# A helical minibinder against thiamine-phosphate synthase

The starting design was a 79-residue minibinder that laid its first helix against a helix of thiamine-phosphate synthase, while its second reached a nearby target loop. All structures and binding outcomes described here were computed, and none was measured.

Target: MRGLYLITNDDPLEILLEKLDAALATGQVAILQYRRKKIAKSDQPAEVKQIKQLCEKYQTPFVINDDLELAAQFGLGVHLGQTDGEITDAKAQLVEGAIIGRTCANSLELAELAIAQGATYVAFGAIYATSTKPEAGNIGLETLKQASLQFKNVPICAIGGLTVENSQVVVDSGADLCAVISDILGRSVAEIPARVNAWANLFVNHS

Starting binder: SPEDEYLIILITAYLRAQGYYRREIAQYQAELARLQAAGDPADADEIARVEREIAKNKRQLAKAIRESNRLIIKLARSQ

Predicted starting complex, target first:
């Protein structure tokens, strides 16, 4: 699993569906995550049903952010932050072979634990977000390099502040996936296919 | 046995995660002390955020300790 990891934003559903259709139709989105901060939980199943149909149309892997019950309801994978429940619970409740992702901050220790618990991929970040530890520097890029050396059979995802312009070094540091929201979904429907293809070009190796 | 080997791997991972959580707590406690010593009312939101991070890491540390203890007992009983 390698390439652009797209995460939904808070656009109205009709607009979001148009943008996702444009992005997924390129065939260059490696995986999509459903993440809706402004939609009531009771309304989310109807949205997930429609987006799942779109992901099936374009054969794009699809996962739910945080909500294990919602993921289980639709036979989908899940992405879990450190406080979003246990990987072992996700393995017990989800279909066999479901994608289970874990956010691990900038910690190789947390990633090692997640992998031992059965995570499908591990994610590190924020790479470029405003630091709340101003002394930290480029710890995220060094963590990616060490993770790619240490965890060879698990996809490594980078998150936080990623754009096409700043992510060649992220991919070169060992990221298999780059998680993006606004760099894709902040653009117009017409602009999105070109931006997705620009992301795909970062993952082309020149050995 | 293969089951015991997996338990050892998982126990080790939880012990290393405990080390990470303890380091994070210490770092945030030091940052909290710096913010409180400065006494700047503009830092109120940052103080609240740092306090939430301390509480989050303490909960995660407690969980990692419980899990490692449970697994150590399980390993001892399987031998």
């Amino acid at each position: 699993m390698r390439g652009l990891y797209l995460i939904t934003n808070d656009d109205p559903l009709e607009i979001l569906l148009e943008k996702l259709d444009a992005a997924l139709a390129t065939g260059q989105v490696a995986i999509l995550q459903y993440r809706r901060k402004k939609i009531a939980k009771s309304d989310q199943p109807a949205e997930v049903k429609q987006i799942k149909q779109l992901c099936e149309k374009y054969q794009t892997p699809f996962v739910i952010n945080d909500d294990l019950e919602l993921a289980a309801q639709f036979g989908l994978g899940v992405h879990l932050g450190q406080t979003d429940g246990e990987i072992t619970d996700a393995k017990a409740q989800l279909v066999e072979g479901a994608i289970i992702g874990r956010t691990c901050a900038n910690s190789l220790e947390l990633a090692e634990l997640a992998i031992a618990q059965g995570a499908t991929y591990v994610a590190f970040g924020a790479i470029y977000a405003t630091s709340t530890k101003p002394e930290a520097g480029n710890i995220g890029l060094e963590t990616l390099k060490q993770a790619s050396l240490q965890f060879k059979n698990v996809p490594i995802c980078a998150i936080g502040g990623l754009t096409v312009e700043n992510s060649q070094v992220v991919v070169d540091s060992g990221a298999d996936l780059c998680a993006v929201i606004s760099d894709i979904l902040g653009r117009s429907v017409a602009e999105i296919p070109a931006r997705v293809n620009a992301w795909a070009n970062l993952f082309v190796n020149h050995s | 046995s293969p089951e015991d080997e997996y338990l050892i791997i998982l126990i080790t991972a939880y012990l290393r995660a405990q080390g990470y959580y303890r380091r994070e707590i210490a770092q945030y406690q030091a940052e909290l002390a710096r913010l409180q010593a400065a006494g700047d009312p503009a830092d109120a939101d940052e103080i609240a955020r740092v306090e939430r991070e301390i509480a989050k890491n303490k909960r995660q540390l407690a969980k990692a300790i419980r899990e490692s203890n449970r697994l150590i007992i399980k390993l001892a009983r399987s031998q």

On helix 1, binder Ala13 and Tyr14 covered target Leu113, and binder Tyr20 and Tyr21 covered target Leu110. Beside this hydrophobic patch, binder Arg16 and Arg23 formed salt bridges with target Glu112 and Glu109, respectively. On helix 2, Lys56, Gln60 and Lys63 met the target loop at Thr83, Gln82 and Glu86.

## The N-terminal end of helix 1

The first mutant, D4V, improved predicted binding. Neither aspartate nor valine made a lasting contact with the target, so the interface offered no explanation. This mutant became the template, the best design so far, on which further substitutions were made.

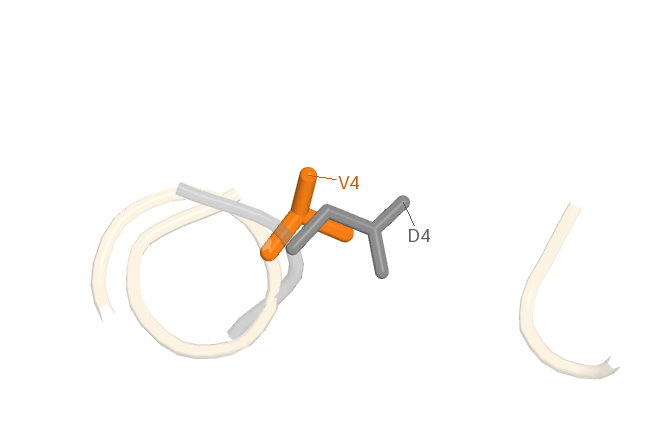
D4V, with the old side chain gray and the new one orange; target residues, blue in other close-ups, are too distant to appear. These views use one predicted model apiece and draw its polar contacts as dashes; the text goes by what most predictions agree on, which may be fewer bonds.

Y6R left predicted binding essentially unchanged and was not kept. The tyrosine had donated a hydrogen bond to the backbone of target Ala116, whereas arginine found no regular partner. That bond seemed dispensable in this template.

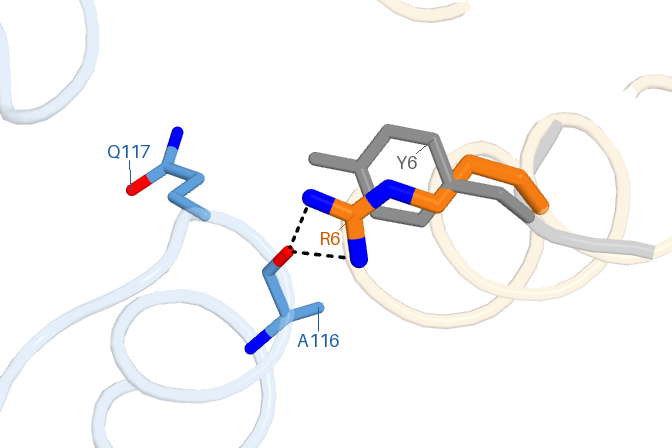
Y6R beside target Ala116 and Gln117.

## The helix face over target Leu113

A13L scored far below the template. The small alanine had rested against target Glu112 and Leu113, and with leucine the binder could not be placed reliably, leaving no new contacts to interpret.

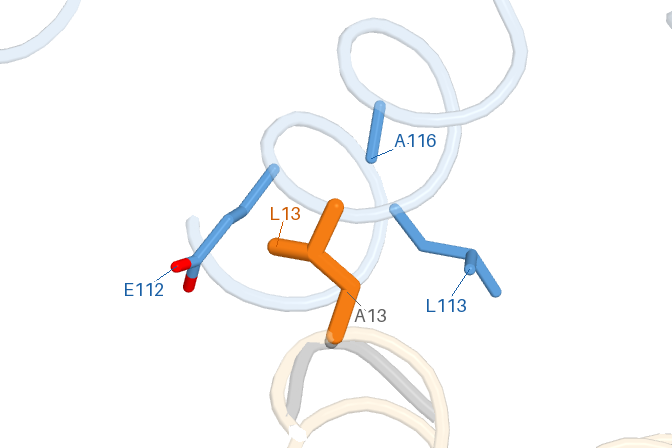
A13L laid onto the earlier pose, with target Glu112, Leu113 and Ala116.

When A13L was combined with A17V, predicted affinity increased, and both were carried forward. Binder Leu13 now lay against target Glu112 and Leu113. One turn along, valine settled onto target Glu109, Leu110 and Leu113, which alanine had only grazed. Filling that space probably let the interface accommodate the leucine, although binder Leu10, Arg16 and Lys56 lost some packing.

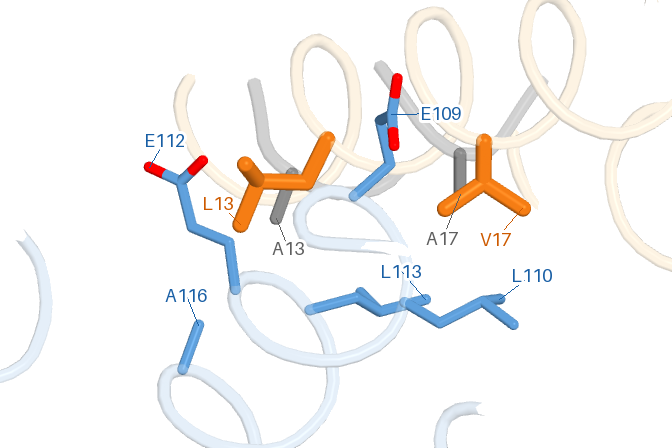
A13L and A17V against target Glu109, Leu110, Glu112 and Leu113.

## Outer positions and the flanks

The R34A and I72T mutant was predicted to bind more tightly and became the template. These positions, one on each helix, did not engage the target before or after. The contacts did not explain the gain, and neither substitution could be credited alone.

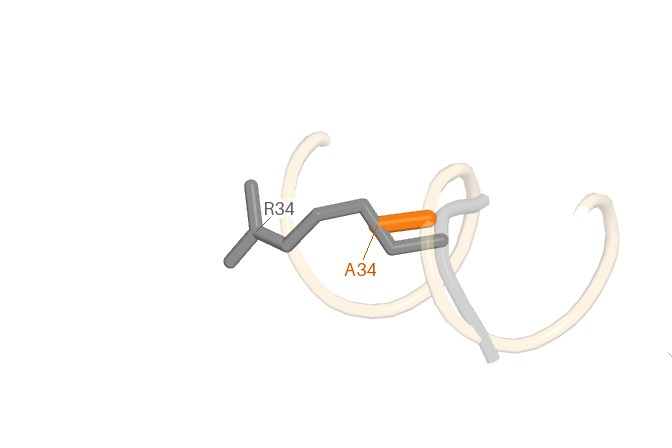
R34A, with no target residue near enough to draw.

Y6A with K63I sharply reduced predicted binding. Alanine gave up the hydrogen bond to target Ala116, and isoleucine only brushed target Glu86, where lysine had formed a salt bridge. Since the hydrogen bond had been expendable earlier, the lost charge pair was a plausible cause, though it was not tested separately.

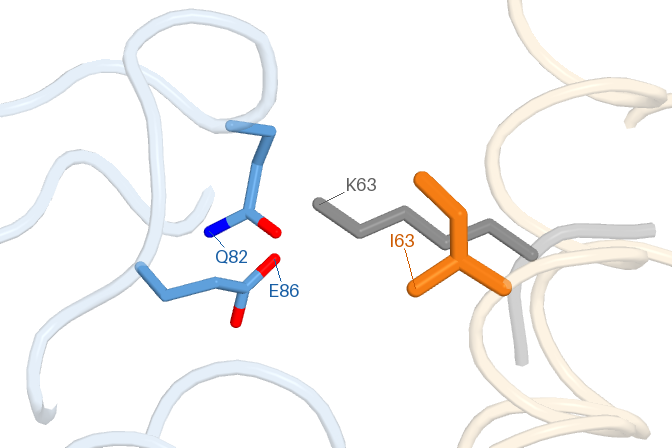
K63I near target Gln82 and Glu86.

## The patch around target Leu110 and Leu113

With the reversion L13A, predicted affinity stayed about level, and the template retained leucine. Alanine still touched target Leu113, while binder Leu10 and Arg16 picked up contacts with target Ala116 and Glu109. This suggested that binder Val17 had supplied much of the gain from the A13L and A17V pair.

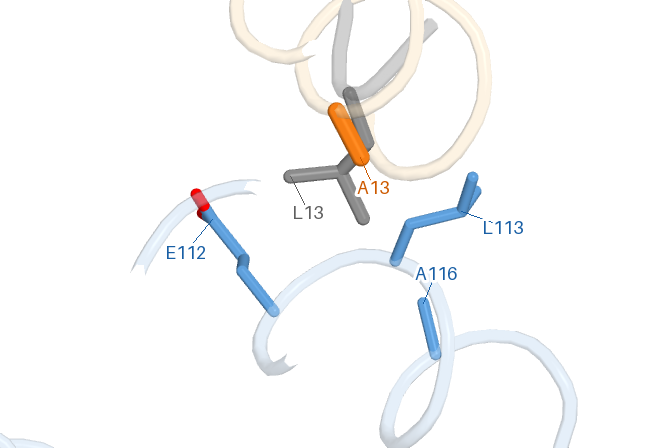
L13A facing target Glu112, Leu113 and Ala116.

Y20T with Y21E was computed to be highly unfavorable. Binder Tyr20 had spread across target Ser107, Glu109 and Leu110, with Tyr21 also covering that leucine. Neither replacement held on to the target, and the binder adopted a different pose. A short polar side chain and a carboxylate were presumably poor substitutes for two rings on a hydrophobic patch with an acidic border.

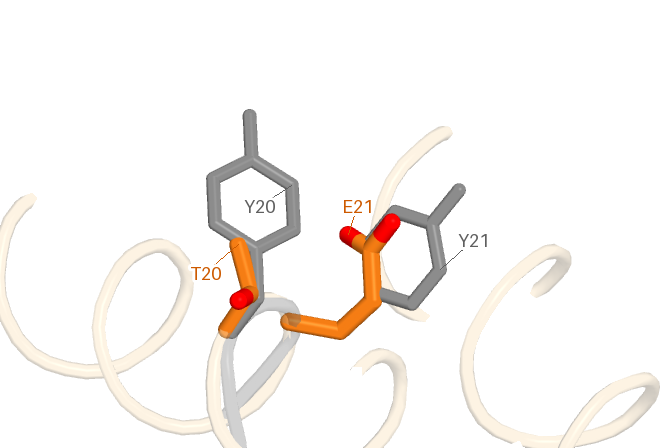
Y20T and Y21E, with the old binder laid onto the new pose and no target residue in drawing range.

## The rim at target Ala116 and Thr83

I9K with K56Y scored above the template and replaced it. Neither old side chain had been in consistent contact. The new lysine just reached target Ala116, and the tyrosine skimmed target Gln82 and Thr83. Such light contacts did little to explain the gain or to show which substitution mattered.

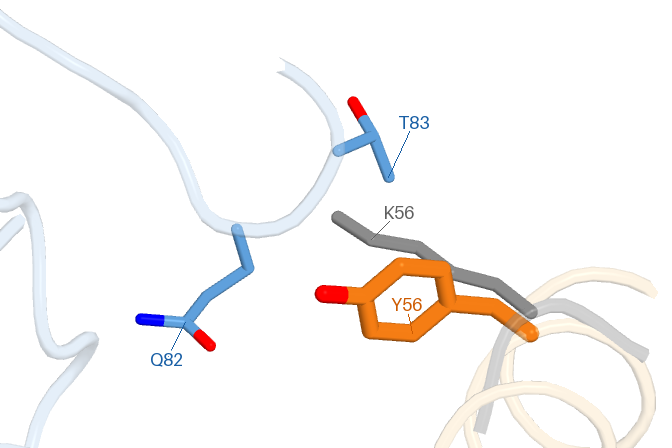
K56Y beside target Gln82 and Thr83.

## The helix 1 core and its polar neighbors

Predicted affinity decreased steeply with L13A and V17A together. The leucine and valine had jointly covered target Glu109, Leu110, Glu112 and Leu113, and with two alanines no dependable binding mode emerged. Lost hydrophobic bulk was the likely cause. The starting design had docked with these same alanines, however, so the rest of the sequence apparently mattered too.

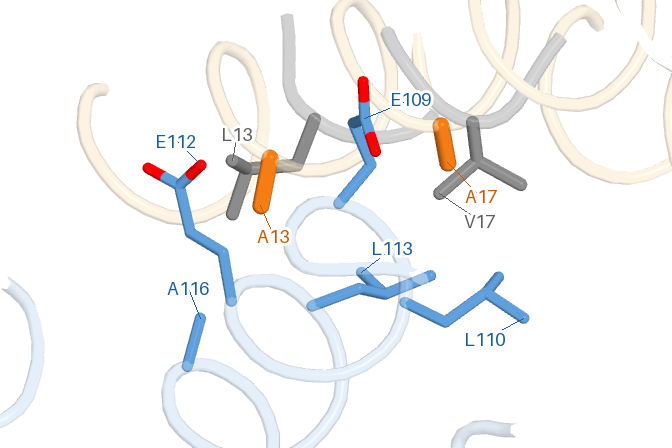
L13A and V17A over target Glu109, Leu110, Glu112 and Leu113.

The mutant carrying Y6R and L13A was predicted to bind far more weakly. Alanine kept contact with target Glu112 and Leu113, and binder Leu10, Arg16 and Tyr56 gained packing, but the hydrogen bond to target Ala116 disappeared. Each substitution had been neutral alone in an earlier template. Either their costs compounded or this template was less tolerant of one of them.

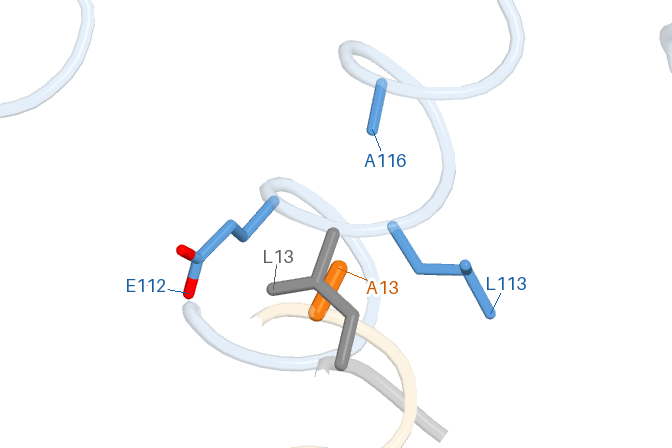
L13A, from the mutant also carrying Y6R, with target Glu112, Leu113 and Ala116.

Y20F with R23K reduced predicted binding. Phenylalanine preserved the ring contacts with target Ser107, Glu109 and Leu110, but lysine did not maintain arginine's salt bridge to Glu109. A new hydrogen bond from binder Lys63 to the backbone of target Gln82 did not compensate. Arginine's longer reach may have been what mattered, though a role for the tyrosine hydroxyl could not be excluded.

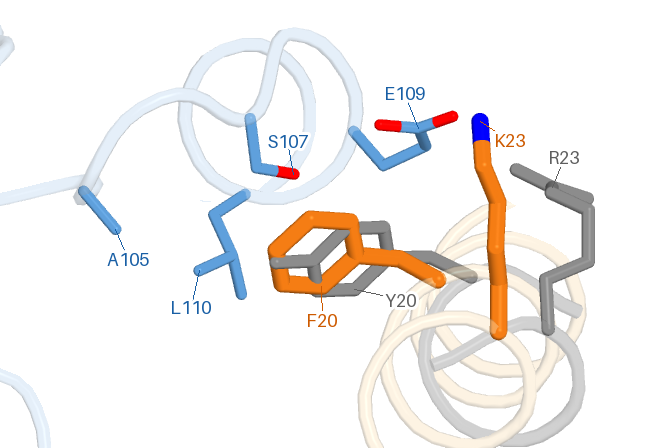
Y20F and R23K near target Ala105, Ser107, Glu109 and Leu110.

Y6W paired with K63N scored far below the template. Tryptophan leaned against target Ala116 without making tyrosine's hydrogen bond, and the shorter, neutral asparagine lost the salt bridge to target Glu86. Removing the lysine also ended its close approach to target Arg102, but any relief of repulsion was apparently outweighed by the lost polar contacts.

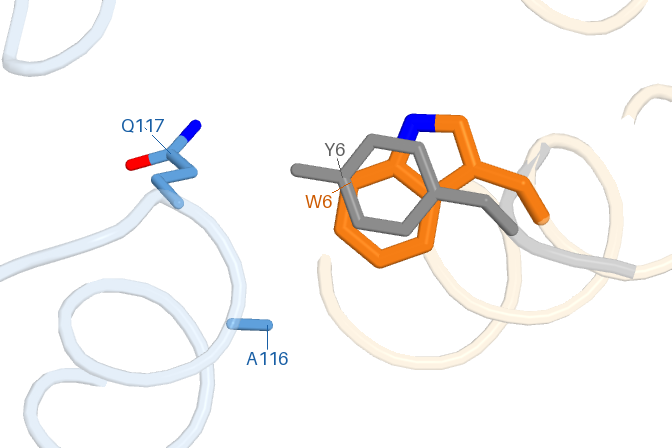
Y6W next to target Ala116 and Gln117.

L13H alone was computed to be strongly unfavorable. Leucine had sat against target Glu112 and Leu113, and the histidine mutant yielded no trustworthy complex. A rigid, polar ring probably suited this site poorly compared with an aliphatic side chain.

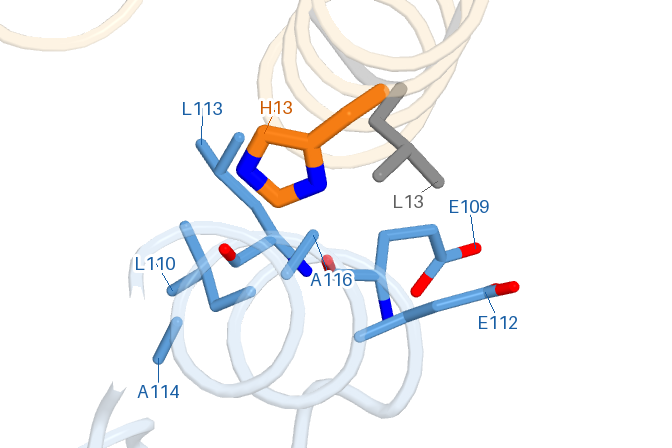
L13H laid onto the earlier pose, among target residues including Glu112, Leu113 and Ala116.

For L13A with R77A, predicted binding was greatly reduced. Position 77, on binder helix 2, had no lasting target partner in either form, and binder Ala13 still met target Glu112 and Leu113. Binder Leu10, Arg16 and Tyr56 again gained packing, while Tyr6 lost its hydrogen bond to target Ala116 despite being unchanged. The smaller residue at 13 may have let the helix shift, but an effect of R77A remained possible.

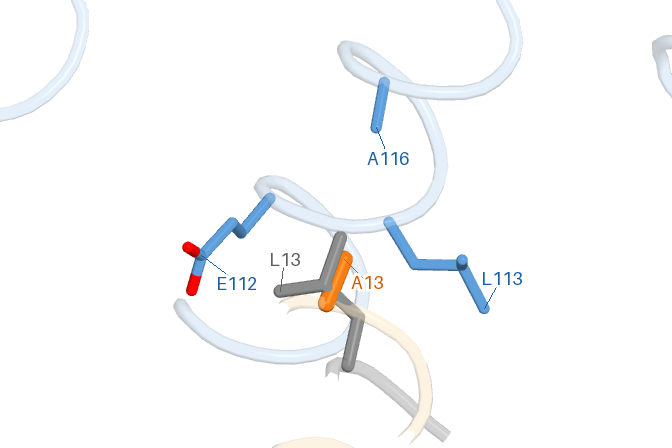
L13A, from the mutant also carrying R77A, with target Glu112, Leu113 and Ala116.

L13K with Y20E caused a large decrease in predicted affinity. Both positions lost their hold on the target helix, and the binder moved to another pose. The likely problem was placing charges over target Leu113 and Leu110, with the new glutamate also facing repulsion from target Glu109.

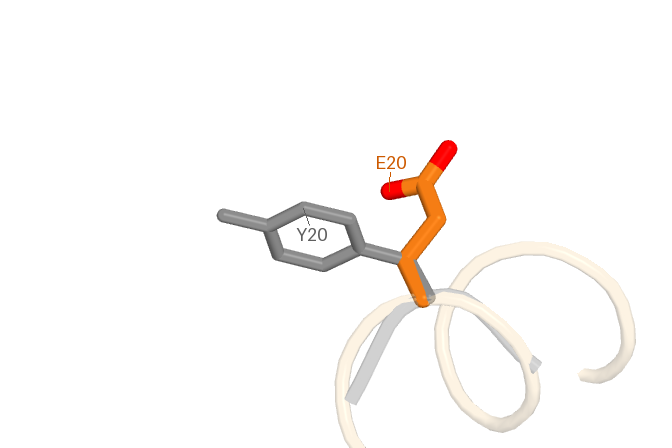
Y20E, with the old binder laid onto the new pose and no target residue close enough to show.

R23V was predicted to bind more weakly. Valine, short and uncharged, could not replace the salt bridge to target Glu109, and binder Lys63 moving clear of target Arg102 did not offset the loss. This single substitution supported the idea that losing Arg23 had also hurt the Y20F and R23K mutant.

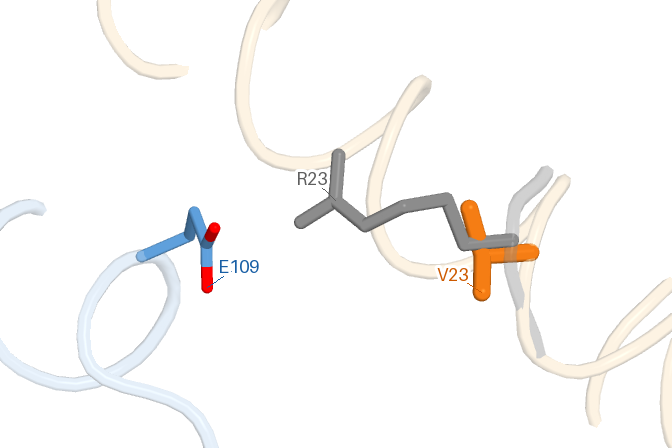
R23V opposite target Glu109.

L13F with Q60L scored far below the template. Leucine had fitted against target Glu112 and Leu113, while the glutamine had only glanced off target Gln82 and Thr83. The mutant's placement was too uncertain to read contacts from. Phenylalanine may have been too bulky, but its effect could not be separated from that of Q60L.

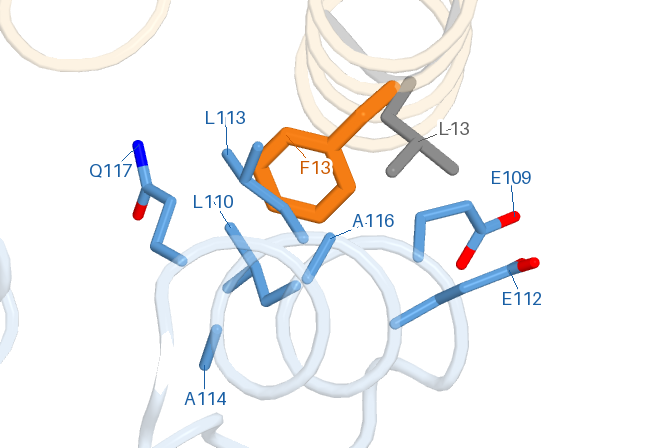
L13F laid onto the earlier pose, with target residues including Glu112, Leu113, Ala116 and Gln117.

## The whole interface

The best design was the template established by I9K and K56Y, which also carried D4V, A13L, A17V, R34A and I72T. Its predicted binding was greatly improved over the start, and its interface was modelled with confidence.

Final binder: SPEVEYLIKLITLYLRVQGYYRREIAQYQAELAALQAAGDPADADEIARVEREIAYNKRQLAKAIRESNRLTIKLARSQ

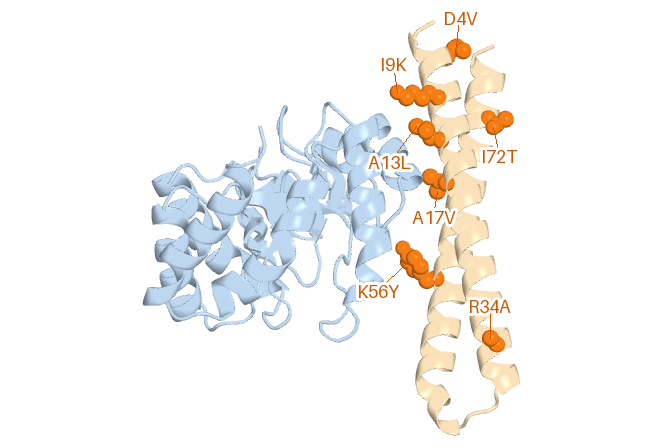
The final complex, with the target pale blue, the binder pale orange and side chains that differ from the start as orange spheres.

The predictions favored a hydrophobic helix face over target Leu110 and Leu113. On the binder, that meant valine at 17, leucine at 13 alongside it, and aromatic rings at 20 and 21. Binder Tyr14, never varied, also covered target Leu113 and hydrogen-bonded to target Gln117.

Around this core, the favored design paired positive side chains with the target's glutamates: binder Arg23 with Glu109, Arg16 with Glu112, and Lys63 with Glu86. Of these, only Arg23 was tested alone. Binder Tyr6 added a hydrogen bond to the backbone of target Ala116.

The predictions argued against charged or small polar residues over the leucine patch, rings at binder position 13, replacing Arg23, and giving up Tyr6 and Lys63 together. Position 13 depended on its context: leucine was favorable only with Val17, and a return to alanine, though neutral once, was strongly unfavorable in every pairing tried.